# Side-chain swaps in a nanobody against a HAD superfamily hydrolase

The target is a Paenochrobactrum HAD superfamily hydrolase of the TIGR01509 family, possibly one domain of it: MMHKPELVIFDCDGVLIDSEILSSRTLSEALRRANVDLSPMDVHLHFTGKSERDIRRICEDEYGLTDTDAVFSSWHETLYEAFAVDLMPMDGMPDLVRSLQVKKSVASNSRNERLLLSLGRTVLWESLAPHVYGADSVKNPKPAPDLLLHCAAQHKVKPEASIMIDDSPHGISAAVAAGMMPVGFIDLNDPRPNREIILRKAGAAHIAKGAEELREILRILGCRFDEAEHLHG

The starting binder is a 119-residue nanobody: EVQLVESGGGLVQPGGSLRLSCAASGRTSSITVMGWFRQAPGQEREFVALITWSGSFTDYSDSAKGRFTISRDNAKNTVYLQMNSLKPEDTGVYFCAASAENSTEGIYWGQGTQVTVSS

Co-folded model of the target and the binder:
Amino acid sequence: MMHKPELVIFDCDGVLIDSEILSSRTLSEALRRANVDLSPMDVHLHFTGKSERDIRRICEDEYGLTDTDAVFSSWHETLYEAFAVDLMPMDGMPDLVRSLQVKKSVASNSRNERLLLSLGRTVLWESLAPHVYGADSVKNPKPAPDLLLHCAAQHKVKPEASIMIDDSPHGISAAVAAGMMPVGFIDLNDPRPNREIILRKAGAAHIAKGAEELREILRILGCRFDEAEHLHG
Amino acid sequence: EVQLVESGGGLVQPGGSLRLSCAASGRTSSITVMGWFRQAPGQEREFVALITWSGSFTDYSDSAKGRFTISRDNAKNTVYLQMNSLKPEDTGVYFCAASAENSTEGIYWGQGTQVTVSS
């Protein structure tokens, strides 16, 4: 049973920022230079939503990568260059986050380094800092509840009064494990199939396709938005 | 824990230069990125410049490009911001920021140093 929400926790990649294609392309390129032949779509399907620690382990254990530190350092360089040139906020999310009248936090399976170099350069940072937490802030990344429980603890909010918004089954599963309201987010430009089915199977109680549907779902769940300020600007 | 201390702010005339320093202490071996944000009176804190600890990547805001240079001295756990061709709109409090591995704090912030550009 959901009572008035006191905290909304956002995933970053694929929810707040349009970064997943940039990440998948650049990682594919770095892996291919190291003789691991995974296409951008393979990377997106297999790795999106996982922590870098888990991605490194999979690359070593399942794909035989032996020069992992060098490969991932090279990837970070090309990724951060791509962020500086091409990264945009997810459509409609700056206005949504700025106008949303509740405590807010970010819970990402990305490293804190990446969050500073991606989210930190966007207008969203102003509305979310300092409560921006990556996987390296906790022992166990999503789908474990650790990161979401950390966000709630930092705001002194109970999990039962918290909403988690995520485009990955990992984040939805983490929300269920934490006792929070799980809201699945779908970027309409995500090329992967069956996003709604996957998120519902992970336990999503609501599905939002884009920022406009997310705003409506948050209102239904009891969140308020600023109405008097630059509503239609 | 990581602690950040900024210095080098001050009053400068338009067209002038300042060099800001940010010294990190504590568990500095875990630092991965450092850099600068700024906040003018009555405005939100905005990105200025960031550098990876390896030095392999730097990023600048549009307003900083071509005028500001970020650099690092890993032996001193210090990052610098060389600010040239300063304008009145550069006035504000400049905050150092750092990311670190295995940090429950998330992003670390300094207390800030004032930069004032006026005639």

Numbering runs sequentially along each chain, without antibody conventions. All structures and effects here are computed, not measured, and each outcome comes from comparing predicted interfaces.

The site centres on a helical stretch of the target that presents nonpolar L116, L117 and W125 among polar N112, E113 and R121. The binder covers it with CDR1, CDR2, CDR3 and framework residues F37, F47 and W109. On one flank, CDR2 reaches the target's E77, Y80 and E81. On the other, the CDR3 backbone hydrogen-bonds to the target's D136, S137 and H150.

Every swap changes a binder residue. Each variant is built from and compared with the parent, the best design so far.

## 1. G106T

Looking at G106T, the predicted effect on binding is strongly unfavorable. In CDR3, glycine only grazes the target. Threonine rests against the target's N112 and V132 and hydrogen-bonds to the V132 backbone, but two other bonds disappear: binder N102 to target D136, and binder T104 to target H150. The loop may need glycine's small size or flexibility to keep them.

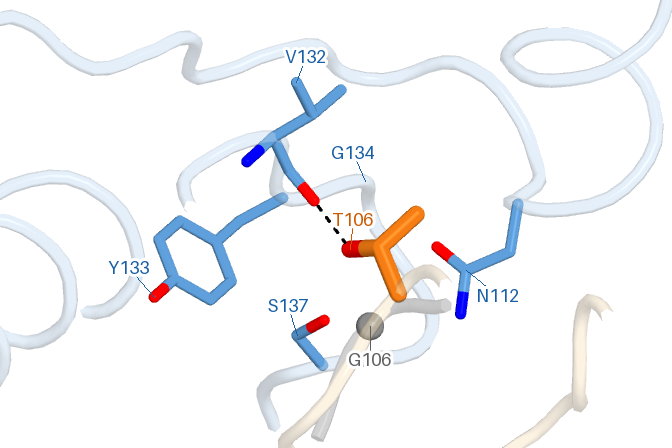
G106T beside target N112, V132 and Y133, with the old side chain gray, the new one orange and target residues blue. In every panel, a dashed line is a polar contact in that particular model; a bond that most other predictions lack is treated as absent in the text.

## 2. V33T + S99F + G106D + I107T

As far as predicted binding goes, V33T + S99F + G106D + I107T is highly detrimental. The variant cannot be placed reliably, so its contacts are unknown. In the parent, V33 of CDR1 and I107 of CDR3 both cover the target's L116. Making both polar while enlarging CDR3 positions 99 and 106 could spoil the fit, but no single swap can be blamed.

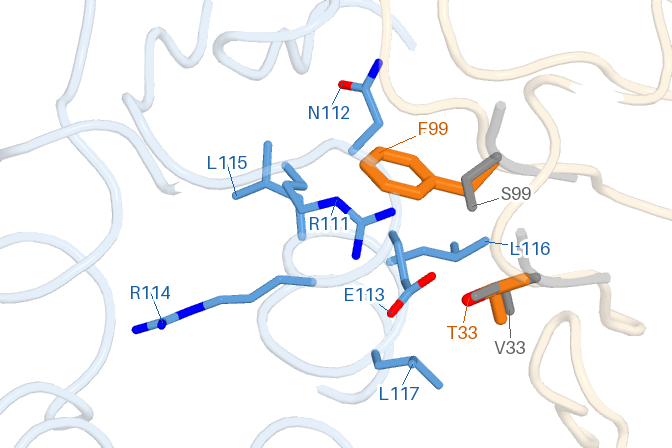
V33T and S99F laid onto the parent's pose, near target N112, E113, L116 and L117.

## 3. D59R + S99M

In the D59R + S99M variant, the binder's modelled hold on the target is much weaker, and no dependable pose emerges. The parent's D59, in CDR2, forms a salt bridge with the target's R121, so arginine would bring like charges together. Methionine also needs more room than serine beside the target's N112. Either could contribute.

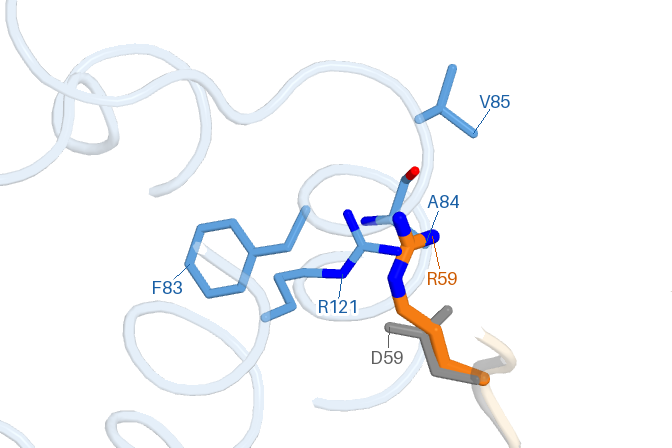
D59R laid onto the parent's pose, near target A84 and R121.

## 4. I107L

I107L, when placed in the parent, shifts predicted binding unfavorably. Leucine keeps isoleucine's contacts with the target's L116 and W125 and adds V132. The contacts do not explain the decline: touching more nonpolar surface is not automatically a gain.

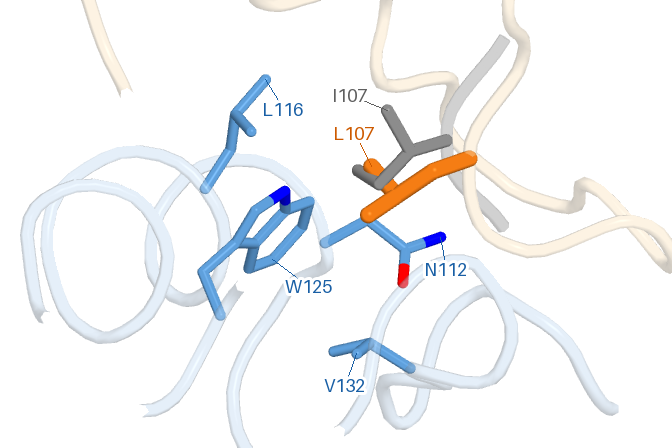
I107L among target N112, L116, W125 and V132.

## 5. S56N

Under S56N, predicted binding is essentially unaffected. Serine in CDR2 lies against the target's E77, and asparagine hydrogen-bonds to it. An exposed bond may gain little over the bonds both partners already make with water. The parent stays.

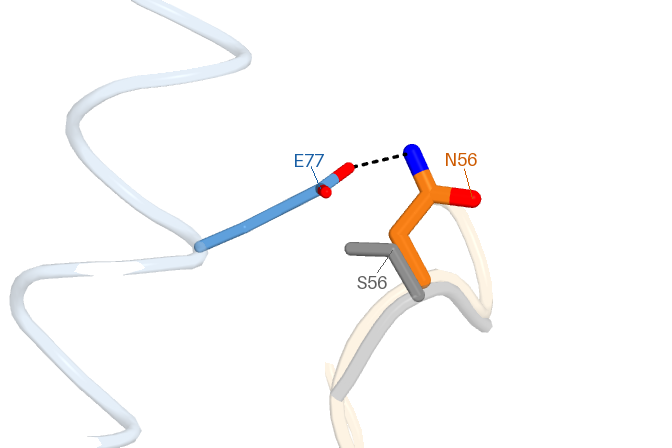
S56N next to target E77.

## 6. T32Y + S99K

For T32Y + S99K, the computed verdict on binding is strongly unfavorable, and the binder's position becomes uncertain. The parent's T32, in CDR1, hydrogen-bonds to the target's E113, while S99 sits against neighbouring N112. Both replacements are much larger and may crowd this end of the helix.

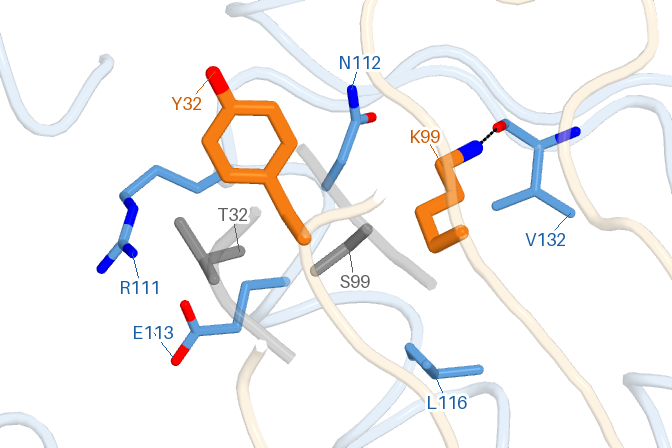
T32Y and S99K near target R111, N112, E113 and L116.

## 7. F57E

Where predicted binding is concerned, F57E is very harmful. The CDR2 phenylalanine lies across the target's Y80, E81 and L117. Glutamate finds no lasting partner, and the binder adopts a different pose. Losing the ring and bringing a negative charge toward the target's E77 and E81 are both plausible causes.

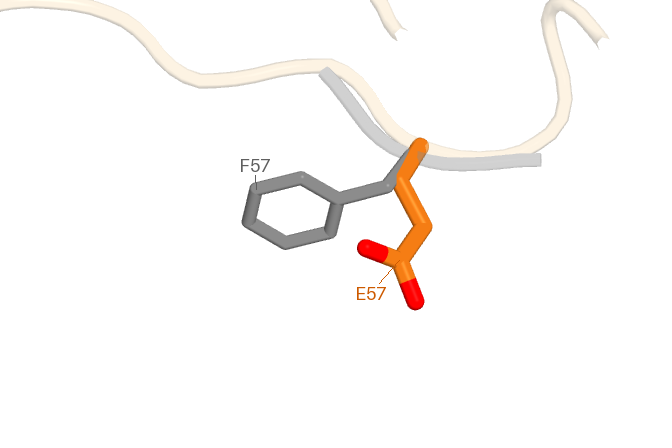
F57E with the old binder laid onto the new pose, where no target residue is close enough to draw.

## 8. T32H

With T32H, the binder's predicted hold is much weaker. Like threonine, histidine touches and hydrogen-bonds to the target's E113, and it adds a bond to the target's R111. These contacts do not account for the drop, though a ring may be awkward to accommodate here.

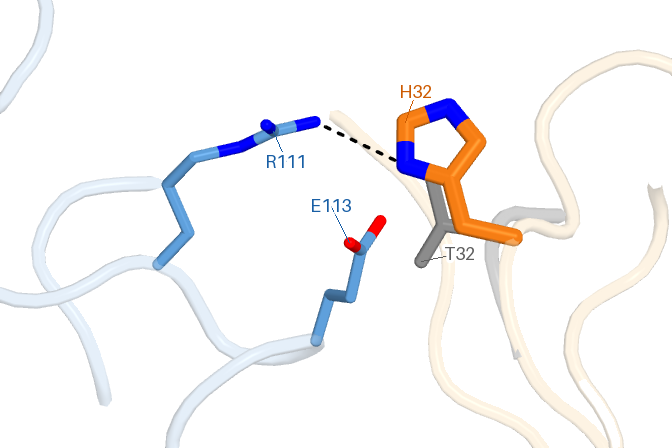
T32H beside target R111 and E113.

## 9. T32P + F57E + D59P + G106Y

Placing T32P + F57E + D59P + G106Y in the parent shifts predicted binding sharply downward and leaves no trustworthy pose. F57E is already costly alone. The prolines also remove the side chains that bond to the target's E113 and R121, and tyrosine puts a ring where CDR3 had glycine. Their separate effects are unknown.

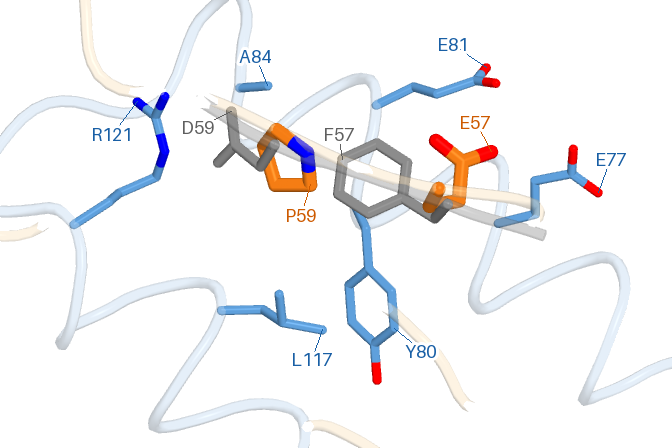
F57E and D59P laid onto the parent's pose, near target Y80, E81, L117 and R121.

## 10. T104M

Under T104M, modelled binding stays about the same. This CDR3 position bonds to the target's H150 through its backbone, which may explain the tolerance. Methionine keeps that bond and leans against H150, and the backbone of binder A100 gains a bond to target N112. The parent is still the starting design.

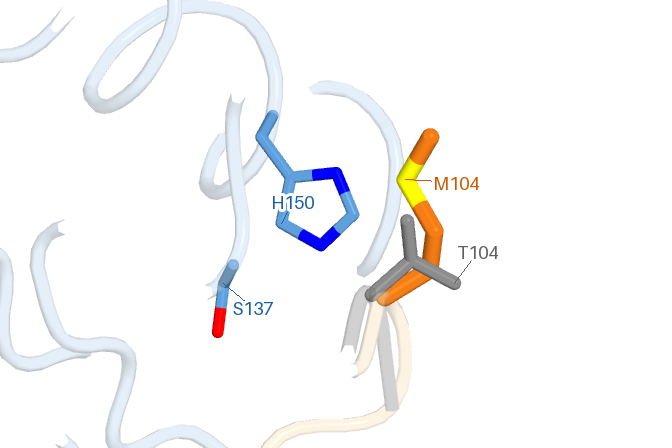
T104M near target S137 and H150.

## 11. I107Q

Looking at I107Q, the predicted verdict is favorable. Glutamine still covers the target's L116 and W125, and its amide hydrogen-bonds to the backbone of target N112. Binder S99 gains a bond to that backbone too. The position seems to suit a side chain with a nonpolar stem and a polar tip, which neither isoleucine nor leucine offers. This variant becomes the parent.

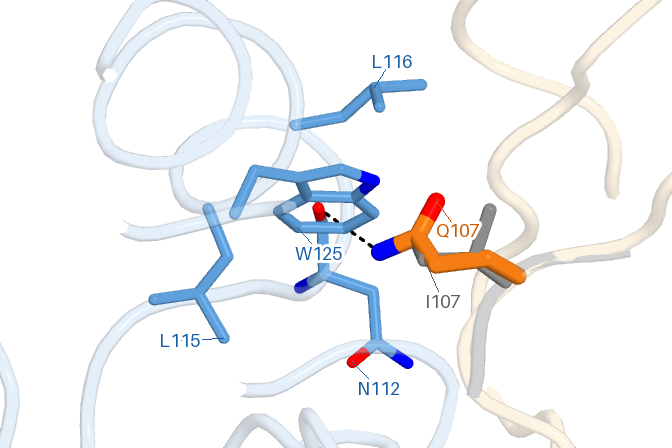
I107Q among target N112, L115, L116 and W125.

## 12. A100G + S103I

For predicted binding, A100G + S103I is severely detrimental, and the model settles on no reliable arrangement. In the parent's CDR3, A100 lies lightly against the target's N112 and D136, while the S103 backbone bonds to target D136 and S137. Added flexibility at one position or branched bulk at the other could unsettle the loop.

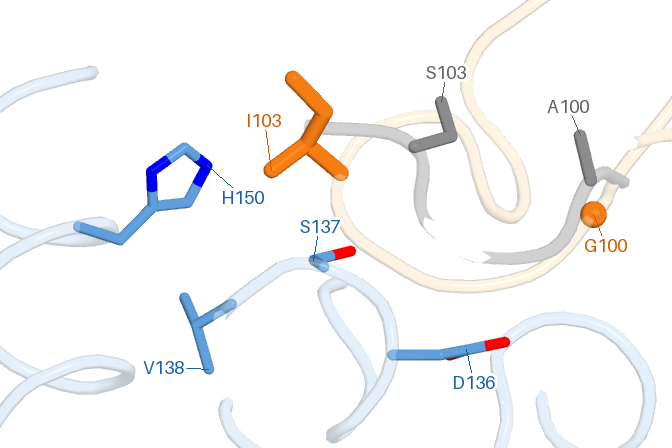
A100G and S103I laid onto the parent's pose, near target D136, S137 and H150.

## 13. V33A + S99A

In the V33A + S99A variant, the binder's predicted hold is stronger. A33 only brushes the target's E113 and L116, where valine pressed against both and L117. A99 gives up serine's bonds to the target backbone but nestles against N112 and L116.

Elsewhere, binder E44 and R45 form salt bridges with target R98 and E126, respectively, and binder D59 meets target A84, while binder F57 loses target L117. Smaller side chains may let the whole nanobody seat better. Both swaps carry forward.

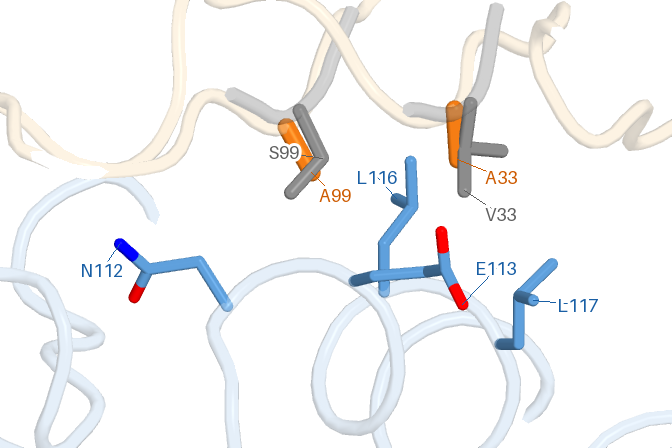
V33A and S99A facing target N112, E113, L116 and L117.

## 14. S29F + W53G + T104P + E105Q

Added to the parent, S29F + W53G + T104P + E105Q shifts predicted binding favorably. In CDR2, tryptophan has no stable target contact, whereas G53 bonds through its backbone to the target's E113. Binder A33 gains a backbone bond to E113 as well, suggesting that removing the ring allows a closer approach.

P104 preserves the bond to target H150, Q105 remains peripheral, and CDR1 position 29 stays clear of the target. A like-charge pairing of binder E101 with target D136 also disappears. The credit cannot be divided, and all four swaps join the parent.

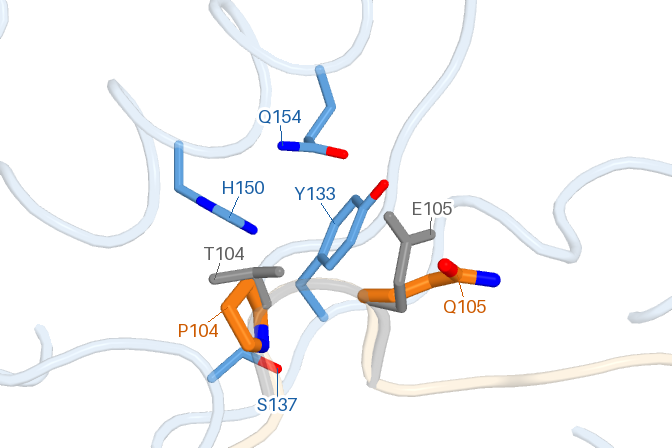
T104P and E105Q near target Y133, S137, H150 and Q154.

## 15. S103T + P104L

Under S103T + P104L, predicted binding hardly changes. T103 loses serine's backbone bonds to the target's D136 and S137, and binder E101 again nears the like-charged D136. L104 keeps the backbone bond to target H150 and adds side-chain contact with it. Gains and losses may cancel, and the parent stays.

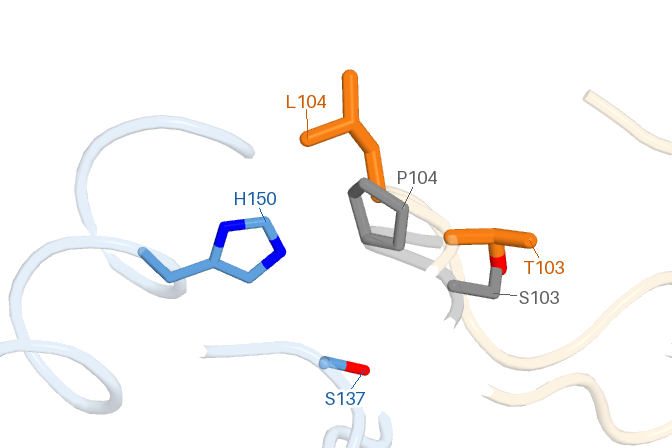
S103T and P104L near target S137 and H150.

## 16. A33V + A99S + P104S + Q107L

With A33V + A99S + P104S + Q107L, the computed verdict is strongly unfavorable. V33 and S99 touch the same target residues as the alanines, and S104 still bonds to target H150. However, the backbone bonds from binder positions 33 and 53 to target E113 vanish, and leucine cannot make glutamine's bond to target N112. Losing these polar anchors probably matters, though no swap is isolated.

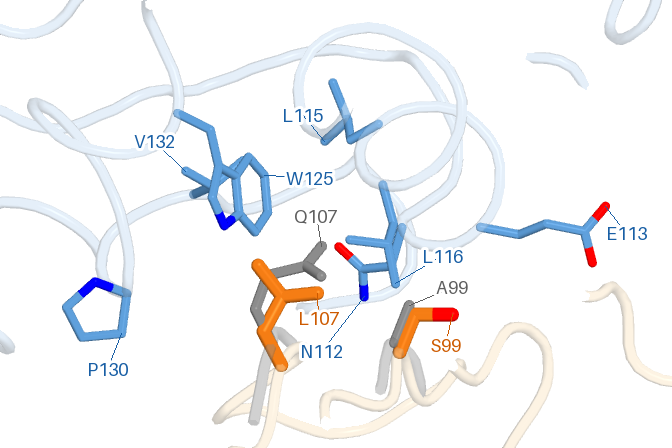
A99S and Q107L among target N112, E113, L116, W125 and V132.

## 17. S56R + D59E + E101Y + S103G

As far as predicted binding goes, S56R + D59E + E101Y + S103G is detrimental. R56 turns serine's hydrogen bond with target E77 into a salt bridge and also bonds to target S73. E59 retains the bridge to target R121, G103 retains its backbone bonds, and Y101 only skims target D136.

Farther away, binder R45 loses its bridge to target E126, and binder Q107 trades its bond to the N112 backbone for one to target V132. These shifts may outweigh the local gains. The parent stays.

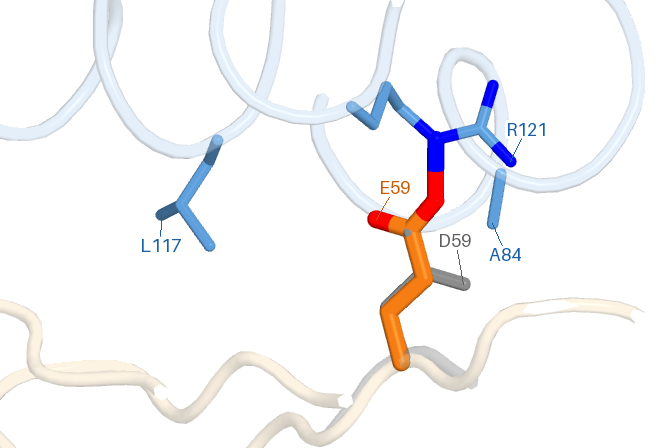
D59E near target A84, L117 and R121.

## What the target wants

The best design comes from variant 14 and carries S29F + V33A + W53G + S99A + T104P + E105Q + I107Q. Its interface is confidently modelled, and its predicted binding is far better than the start's.

Its sequence is: EVQLVESGGGLVQPGGSLRLSCAASGRTFSITAMGWFRQAPGQEREFVALITGSGSFTDYSDSAKGRFTISRDNAKNTVYLQMNSLKPEDTGVYFCAAAAENSPQGQYWGQGTQVTVSS

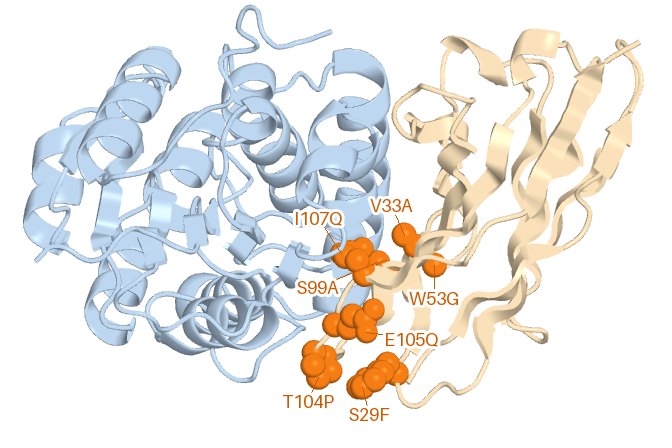
The final complex, with the target pale blue, the binder pale orange and side chains that differ from the start as orange spheres.

The predictions favor nonpolar cover for the target's L116, L117 and W125, supplied by binder F37, L50 and W109, with F57 against target Y80 and E81. Around target N112 and E113, they favor small binder residues: T32, A33, G53 and A99, the last three supported only in combinations. The clearest single gain is binder Q107, which combines contact with target W125 and a bond to the N112 backbone.

At the edges, the favored design pairs binder D59, E44 and R45 with target R121, R98 and E126, respectively. Its CDR3 backbone bonds to target D136, S137 and H150, with glycine kept at binder position 106 and some freedom at 104.

The predictions argue against enlarging binder positions 32 and 106, glutamate at 57 and leucine at 107. Bulk at 99 and loss of the acid at 59 are also suspect, though tested only alongside other swaps. An added contact is best judged by what the rest of the interface keeps.